# Substitutions in a minibinder against a DUF1027 protein

The target was a DUF1027 domain-containing protein from Bacilli.

Target sequence: MTEPANSAETLHTPAHRVVQLKEDLIQIDDVSYQVVTNHKDGFQADALGDSFVTLLSKYDYIVGDWGFDQLRLRGFYADGHRHANRDQYISTLADYLYEFCNFGCAYFVLAKVPMTPGQQLN

Starting binder sequence: PPKRIVATVDINGKRFDIDLTLDGDDIILELRFNGEPVPAPPPRGRRPRRRGEQELPDINAYVYSIPGLSPEERRRLYLAILRLIDRLA

The predicted pose of the binder on its target:
Amino acid sequence: MTEPANSAETLHTPAHRVVQLKEDLIQIDDVSYQVVTNHKDGFQADALGDSFVTLLSKYDYIVGDWGFDQLRLRGFYADGHRHANRDQYISTLADYLYEFCNFGCAYFVLAKVPMTPGQQLN
Amino acid sequence: PPKRIVATVDINGKRFDIDLTLDGDDIILELRFNGEPVPAPPPRGRRPRRRGEQELPDINAYVYSIPGLSPEERRRLYLAILRLIDRLA
Repeated sequence: MTEPANSAETLHTPAHRVVQLKEDLIQIDDVSYQVVTNHKDGFQADALGDSFVTLLSKYDYIVGDWGFDQLRLRGFYADGHRHANRDQYISTLADYLYEFCNFGCAYFVLAKVPMTPGQQLN
Repeated sequence: PPKRIVATVDINGKRFDIDLTLDGDDIILELRFNGEPVPAPPPRGRRPRRRGEQELPDINAYVYSIPGLSPEERRRLYLAILRLIDRLA
């Protein structure tokens, strides 16, 4: 094991903890999400943990797509969310993927689920 | 939480100045490459924003607009900006 450049190993620690509870249920920093789409195995928990920012936790959905071996994340709201612009509605996902992800890229969709206190850790 | 973060990162001898401001719910990114401003990309859907709805800047558009970066350099810059945004929130 390297005693590395002092900061390198520390800085490589994933920014956010992603825990897979079930095949299609995960937590990011204690917020639960259902993996509702996993196109071409785009979901990779370690890459999600490296690319996540806490700001994304306010959205109803998080979409991750792969371009040039880089995971990009974007939040979407459920359609009709009264504080959202129309291009933030989840129904615009196909347009987003077509424009930015080339048709057929690997991607995944997370839907935020509410948590009952005390039930997350079974 | 802080309302502004300014940082300089060096990636393979390329110097980037990252200036992030939190104004309400808006996160405003200003990026310089070797001292020169990177132009803000056009917002997607050039519609007037409703109050309080602009959240993440289009970091990919900024990063991929810079000529001469390798894919790894673009990834390192992208992640560096994300880590600074996380410190704002």

Nothing here rests on measurement; all structures and outcomes were computed predictions.

1. With R47I and L82D introduced into the starting binder, the predicted verdict for binding was severe impairment. Binder R47, in a loop, had formed a salt bridge with target D87, and L82, on the binder's second helix, had packed against target S51 and V53. The design could not be placed reliably on the target. Losing the charge pair or burying a carboxylate beside valine might each explain this. Neither substitution was kept.

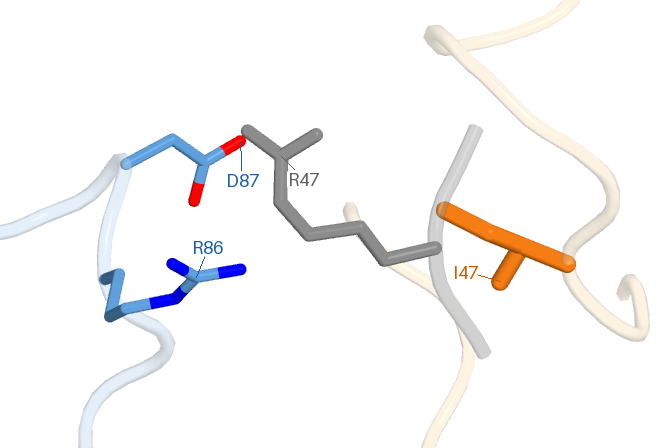
R47I overlaid on the earlier pose near target R86 and D87, with the old side chain gray, the new one orange and target residues blue. The close-ups each come from a single predicted structure, whose polar contacts are dashed; some don't hold up in repeat predictions, and the text doesn't count them.

2. Adding I28V to the starting binder was expected to make binding no different. Neither side chain, on the binder's third strand, touched the target consistently. The pose shifted, bringing binder I85 against target V53 and parting binder R75 from target Q70. The substitution was not retained.

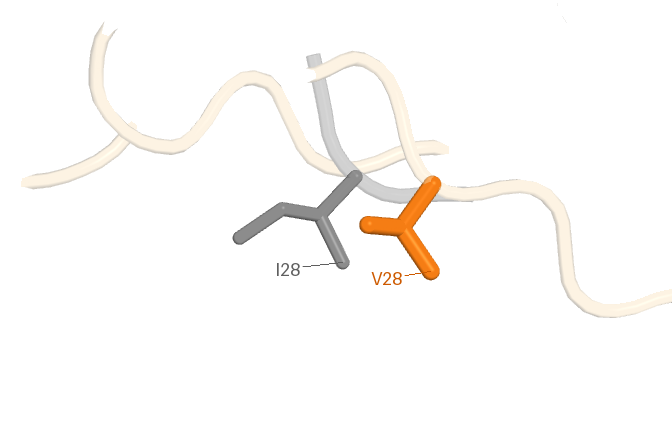
I28V, with no target residue near enough to be drawn.

3. R49S and R83D rendered the starting design a weaker predicted binder. On the second helix, binder R83 had rested on target A15 and hydrogen-bonded to the backbone of target D50 and F52. Aspartate, too short and unable to donate those bonds, only grazed target L11. Binder S49 brushed target D87, and the altered pose put binder E55 near that same negative charge. Both substitutions were dropped.

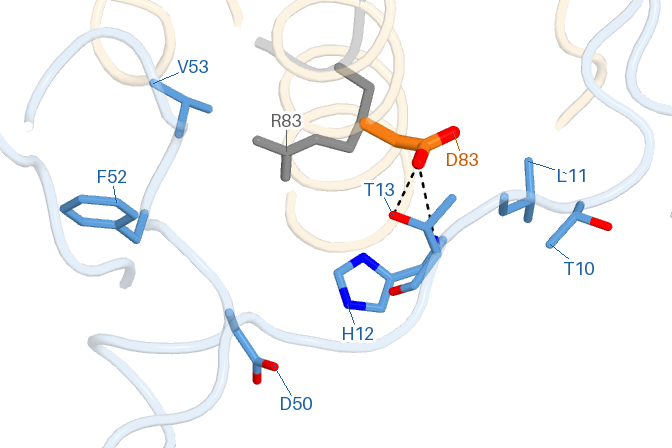
R83D with target T10, L11, H12, T13, D50, F52 and V53.

4. For N60D and D86L, the computed change in binding was a large decrease. Binder D86, on the second helix, had hydrogen-bonded to target H16 and T54, which a leucine side chain cannot do. Binder N60, on the first helix, had only skimmed target Q70 and R72. No dependable pose emerged, so blaming D86L remained an inference. The starting design stood.

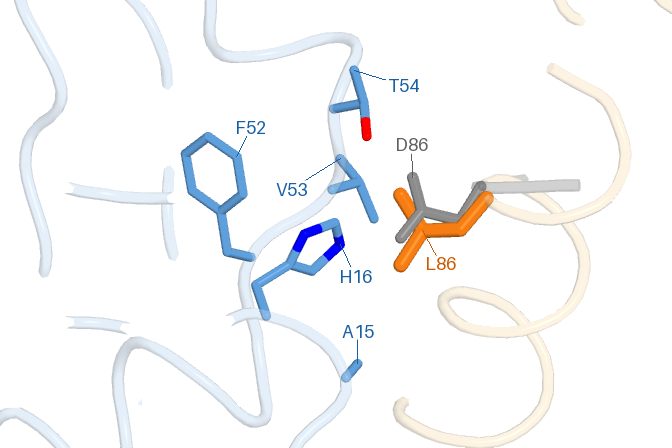
D86L overlaid on the earlier pose near target H16, V53 and T54.

5. Y78N moved predicted binding sharply upward. The tyrosine, on the binder's second helix, had made only glancing contact with target Q70 through L73. Asparagine packed against target Q70, which binder R75 released, and binder L79 met target D50. The smaller polar side chain may have let the helix settle more comfortably. This became the best design so far.

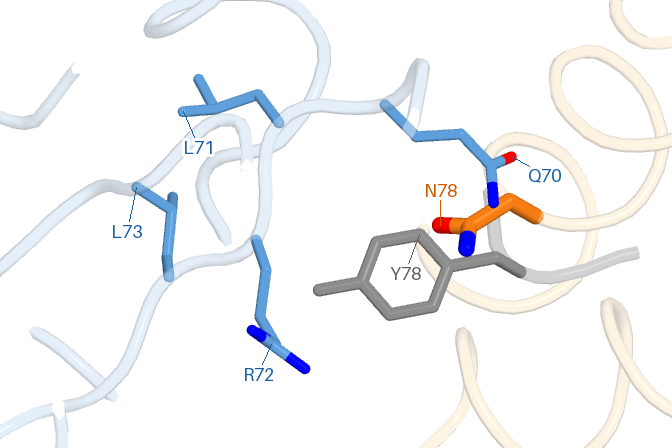
Y78N with target Q70, L71, R72 and L73.

6. When A61E was introduced into the best design so far, modelled binding was essentially unchanged. Glutamate reached from the first helix to target F68, whereas alanine had lacked a steady partner. Binder R44 and N60 also gained hydrogen bonds to the target backbone. Extra contacts thus did not guarantee a benefit, and A61E was left out.

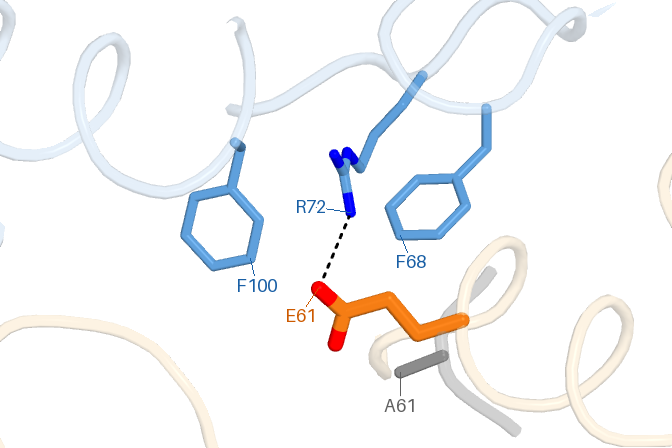
A61E with target F68, R72 and F100.

7. With E53D and L56D, the predicted verdict was impaired binding. Binder L56, in the loop, had covered a hydrophobic patch formed by target V53, L55 and L56, which aspartate abandoned. Shortening binder E53 removed a hydrogen bond to target N85 while leaving a negative charge near target D87. Either loss could have mattered, and both substitutions were discarded.

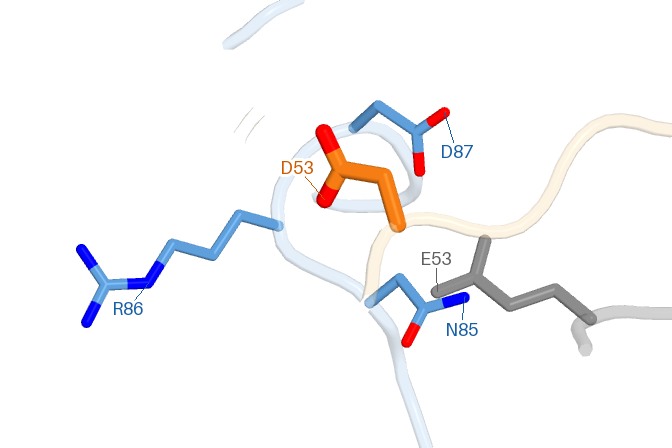
E53D near target N85, R86 and D87, with the old binder overlaid on the new pose.

8. Adding R44D and R83E was expected to make binding much weaker. Binder R44 had leaned from the loop onto target F100, and binder R83 had donated hydrogen bonds to the target backbone. With no reliable pose, the two charge reversals could not be separated, although an acid at position 83 might have repelled target D50. Neither was kept.

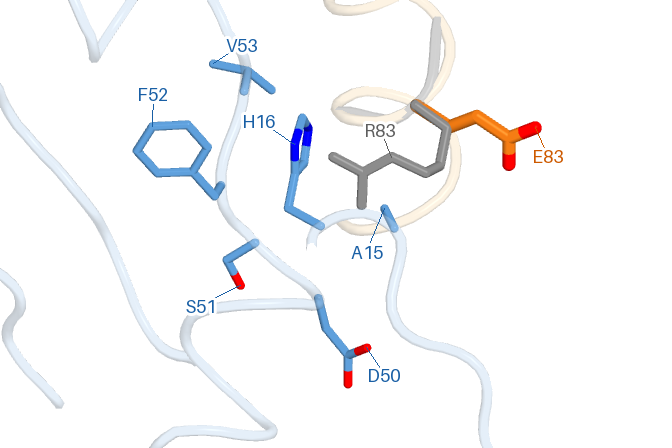
R83E overlaid on the earlier pose near target A15, D50 and F52.

9. R49Y and L56K rendered the binder far less potent in predicted binding. Tyrosine, like the arginine before it, found no steady partner, and lysine lost the target's hydrophobic patch. New salt bridges in the shifted pose, including binder R47 to target E99, did not rescue the design, which was set aside. Both charges had now failed to engage the patch, suggesting that binder position 56 needed a nonpolar side chain.

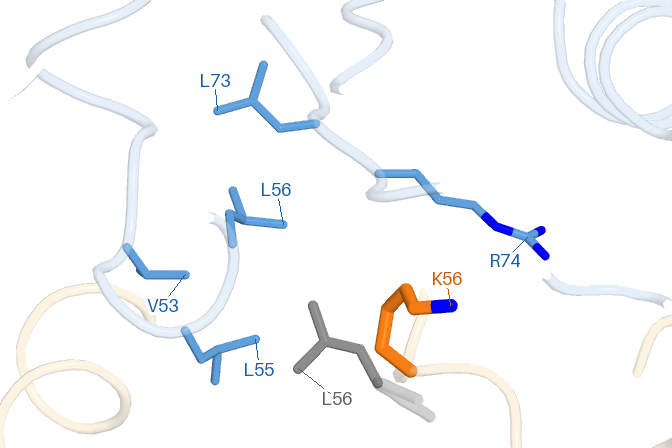
L56K with target V53, L55, L56, L73 and R74.

10. For N60S and D86F, the computed change in binding was a steep decrease, with no trustworthy pose. Binder N60 had been only lightly engaged, whereas replacing binder D86 again removed its bonds to target H16 and T54. Hydrophobic bulk probably could not stand in for those bonds, though position 60 had changed both times. The pair was rejected.

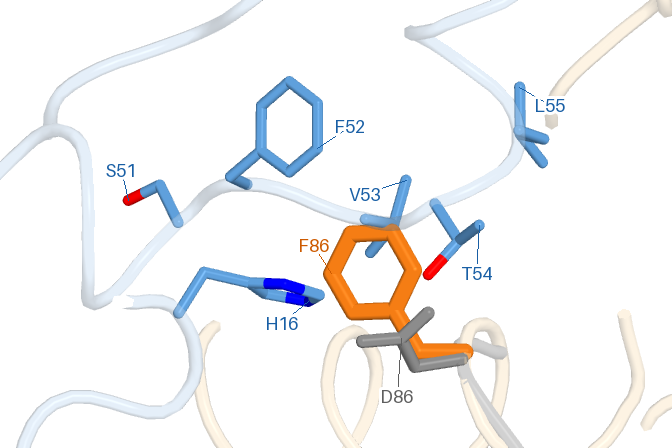
D86F overlaid on the earlier pose near target H16, V53 and T54.

11. G45K and R75S sent predicted binding far downward. Binder R75, on the second helix, had formed a salt bridge with target D50, and binder G45 had grazed target E99. Serine could not supply the charge, and lysine may have restricted a loop that relied on glycine's flexibility. The complex was too uncertain to distinguish these causes, and neither substitution went forward.

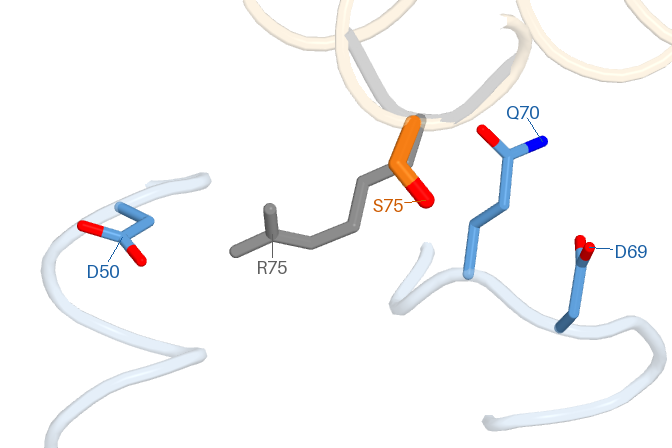
R75S overlaid on the earlier pose near target D50, D69 and Q70.

12. When R49F and Y64H were introduced, predicted binding improved. Unlike the arginine, binder F49 nestled against target R72, Y96 and F100, a surface suited to an aromatic ring. On the first helix, binder H64 exchanged tyrosine's contact with target F68 for a hydrogen bond to target Q70. As the pose moved, binder R44 gained a salt bridge to target D65, and binder R83 lost its bonds to target D50 and F52. Neither substitution could take sole credit, and both joined Y78N in the best design so far.

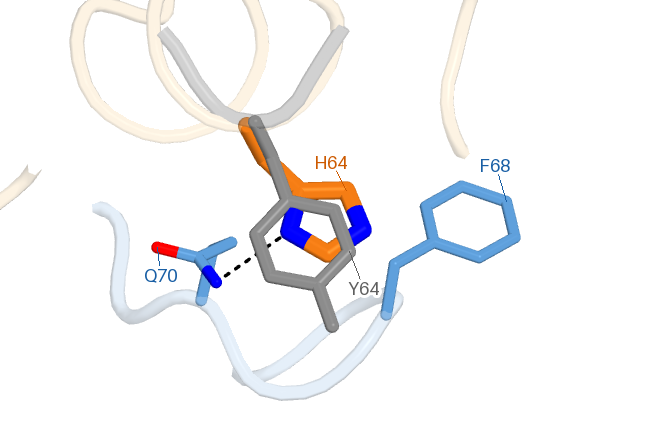
Y64H near target F68 and Q70, with the old binder overlaid on the new pose.

13. With A7I and F49H, the verdict for modelled binding was impairment. Binder position 7, on the first strand, had no stable target contact in either form. The more polar histidine left the site occupied by F49 and merely brushed target N85, while binder R44 lost target D65. F49H was therefore the likelier cause. Both were dropped.

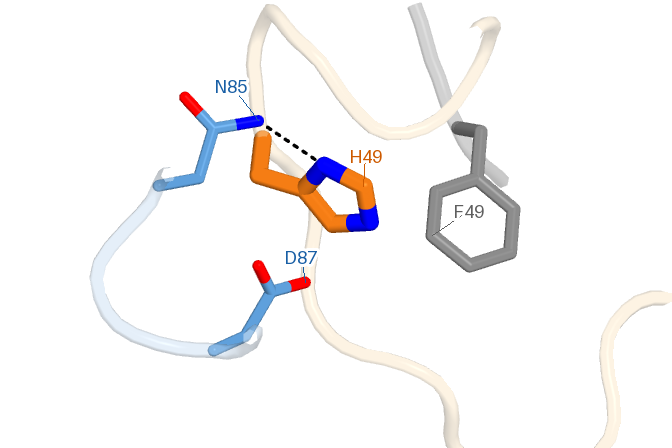
F49H near target N85 and D87, with the old binder overlaid on the new pose.

14. Adding R44N and R76H was expected to leave binding about the same. Binder R44 had engaged target D65, Q70 and N102, among others, while lying near the like charge of target R72. Asparagine instead packed against target F68, and binder H76 preserved a contact with target L11. New loop contacts with target R74, N85 and D87 may have offset the losses. The pair was not adopted.

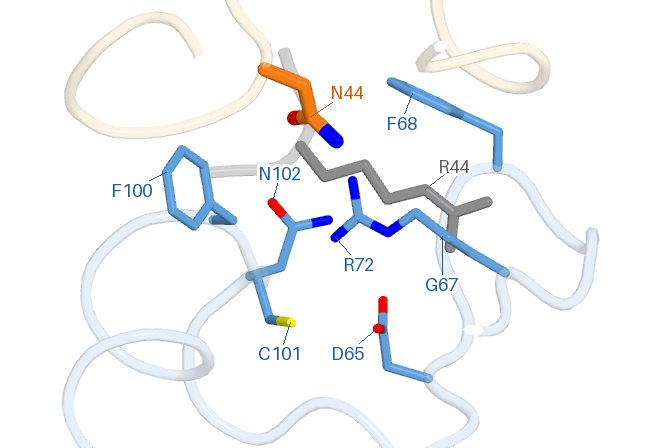
R44N with target D65, G67, F68, R72 and N102.

15. N60L rendered the binder less potent in predicted binding. By now binder N60 hydrogen-bonded to target S51 and the backbone of target L71. Leucine lay against target Q70 and R72 but could make neither bond, and the shifted pose separated binder R44 from target D65. The amide apparently helped to position the binder, and it was retained.

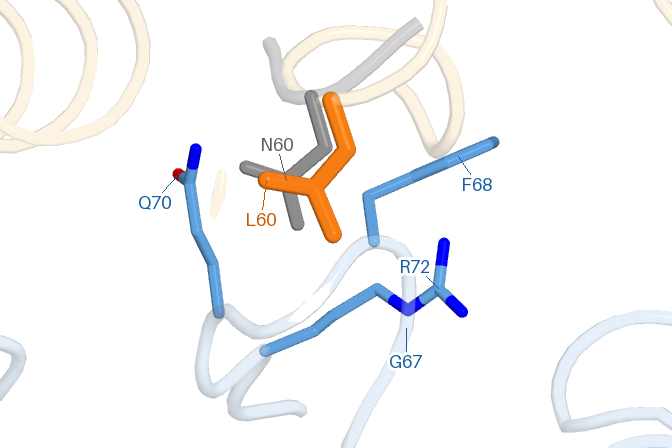
N60L near target G67, F68, Q70 and R72, with the old binder overlaid on the new pose.

16. For E72V and R76V, the computed change in binding was an increase. On the second helix, binder E72 had grazed target H12 and binder R76 had rested on target L11. Neither valine held a steady contact, although binder R44 gained a backbone hydrogen bond to target N102. The local contacts did not explain the gain. Both substitutions entered the best design so far.

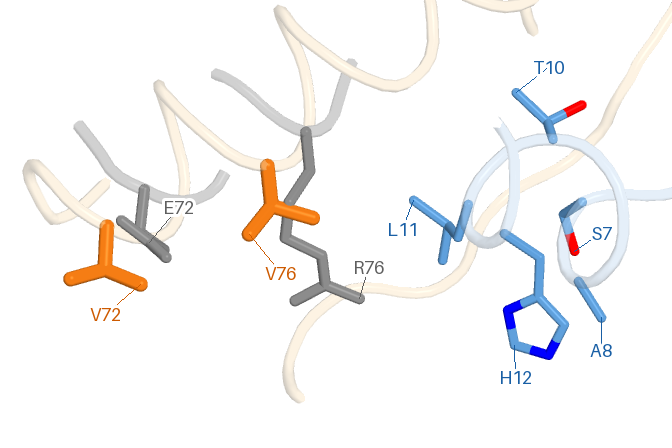
R76V and E72V with target S7, A8, T10, L11 and H12.

17. F49T and E55N drove predicted binding steeply downward. Threonine lost the ring's packing against target R72, Y96 and F100. In the same loop, binder N55 hydrogen-bonded to target Y59 and Q88 but lacked glutamate's salt bridge to target K58. The pose shifted, and binder R44 again left target D65. Either substitution could have contributed, and neither was kept.

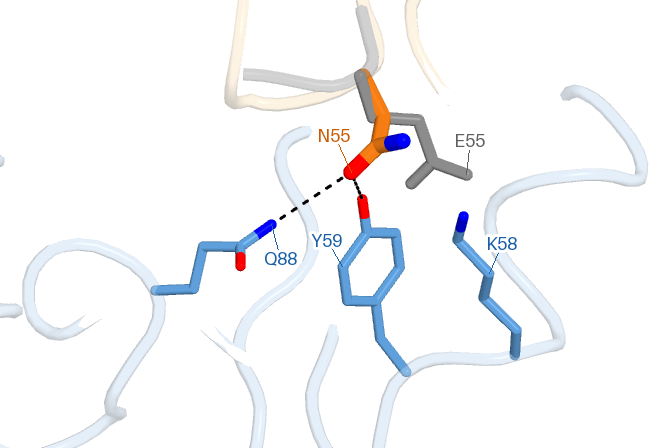
E55N near target K58, Y59 and Q88, with the old binder overlaid on the new pose.

The best design overall was design 16, carrying R49F, Y64H, E72V, R76V and Y78N. Its interface was modelled with confidence, and it was predicted to bind far better than the start.

Final binder sequence: PPKRIVATVDINGKRFDIDLTLDGDDIILELRFNGEPVPAPPPRGRRPFRRGEQELPDINAYVHSIPGLSPVERRVLNLAILRLIDRLA

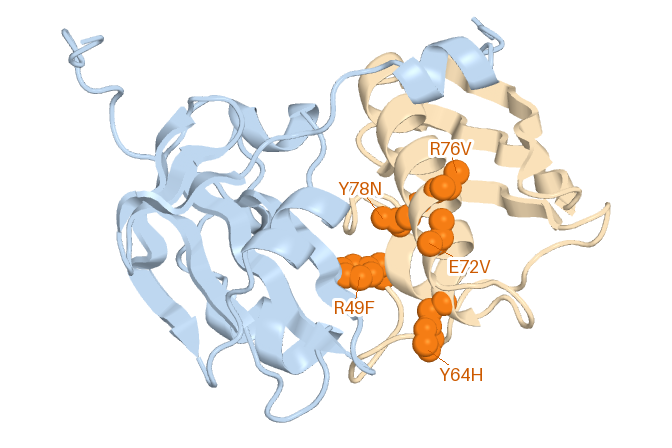
The final complex, with the target pale blue, the binder pale orange and side chains that differ from the start shown as orange spheres.

The predictions favored nonpolar cover for two target surfaces. Phenylalanine at binder position 49 occupied the site formed by target R72, Y96 and F100. Leucine at binder position 56 covered target V53, L55 and L56, with binder L82 and I85 also meeting V53.

Around these surfaces, the favored side chains were polar. Binder N60, H64 and N78 hydrogen-bonded to target S51, Q70 and the D50 backbone respectively, and binder D86 to target H16 and T54. Binder R47, E55, D58 and R75 paired with the opposite charges of target E99, K58, R72 and D50, while binder R83 reached the backbone of target T13. Binder R44, despite its extensive contacts, appeared replaceable by asparagine.

The predictions argued most directly against tyrosine at binder position 78 and leucine at 60. Less certainly, because the substitutions came in pairs, they discouraged charge at 56, acids at 82 or 83, hydrophobic side chains at 86, histidine or threonine at 49, and removing the charges at 47, 55 or 75.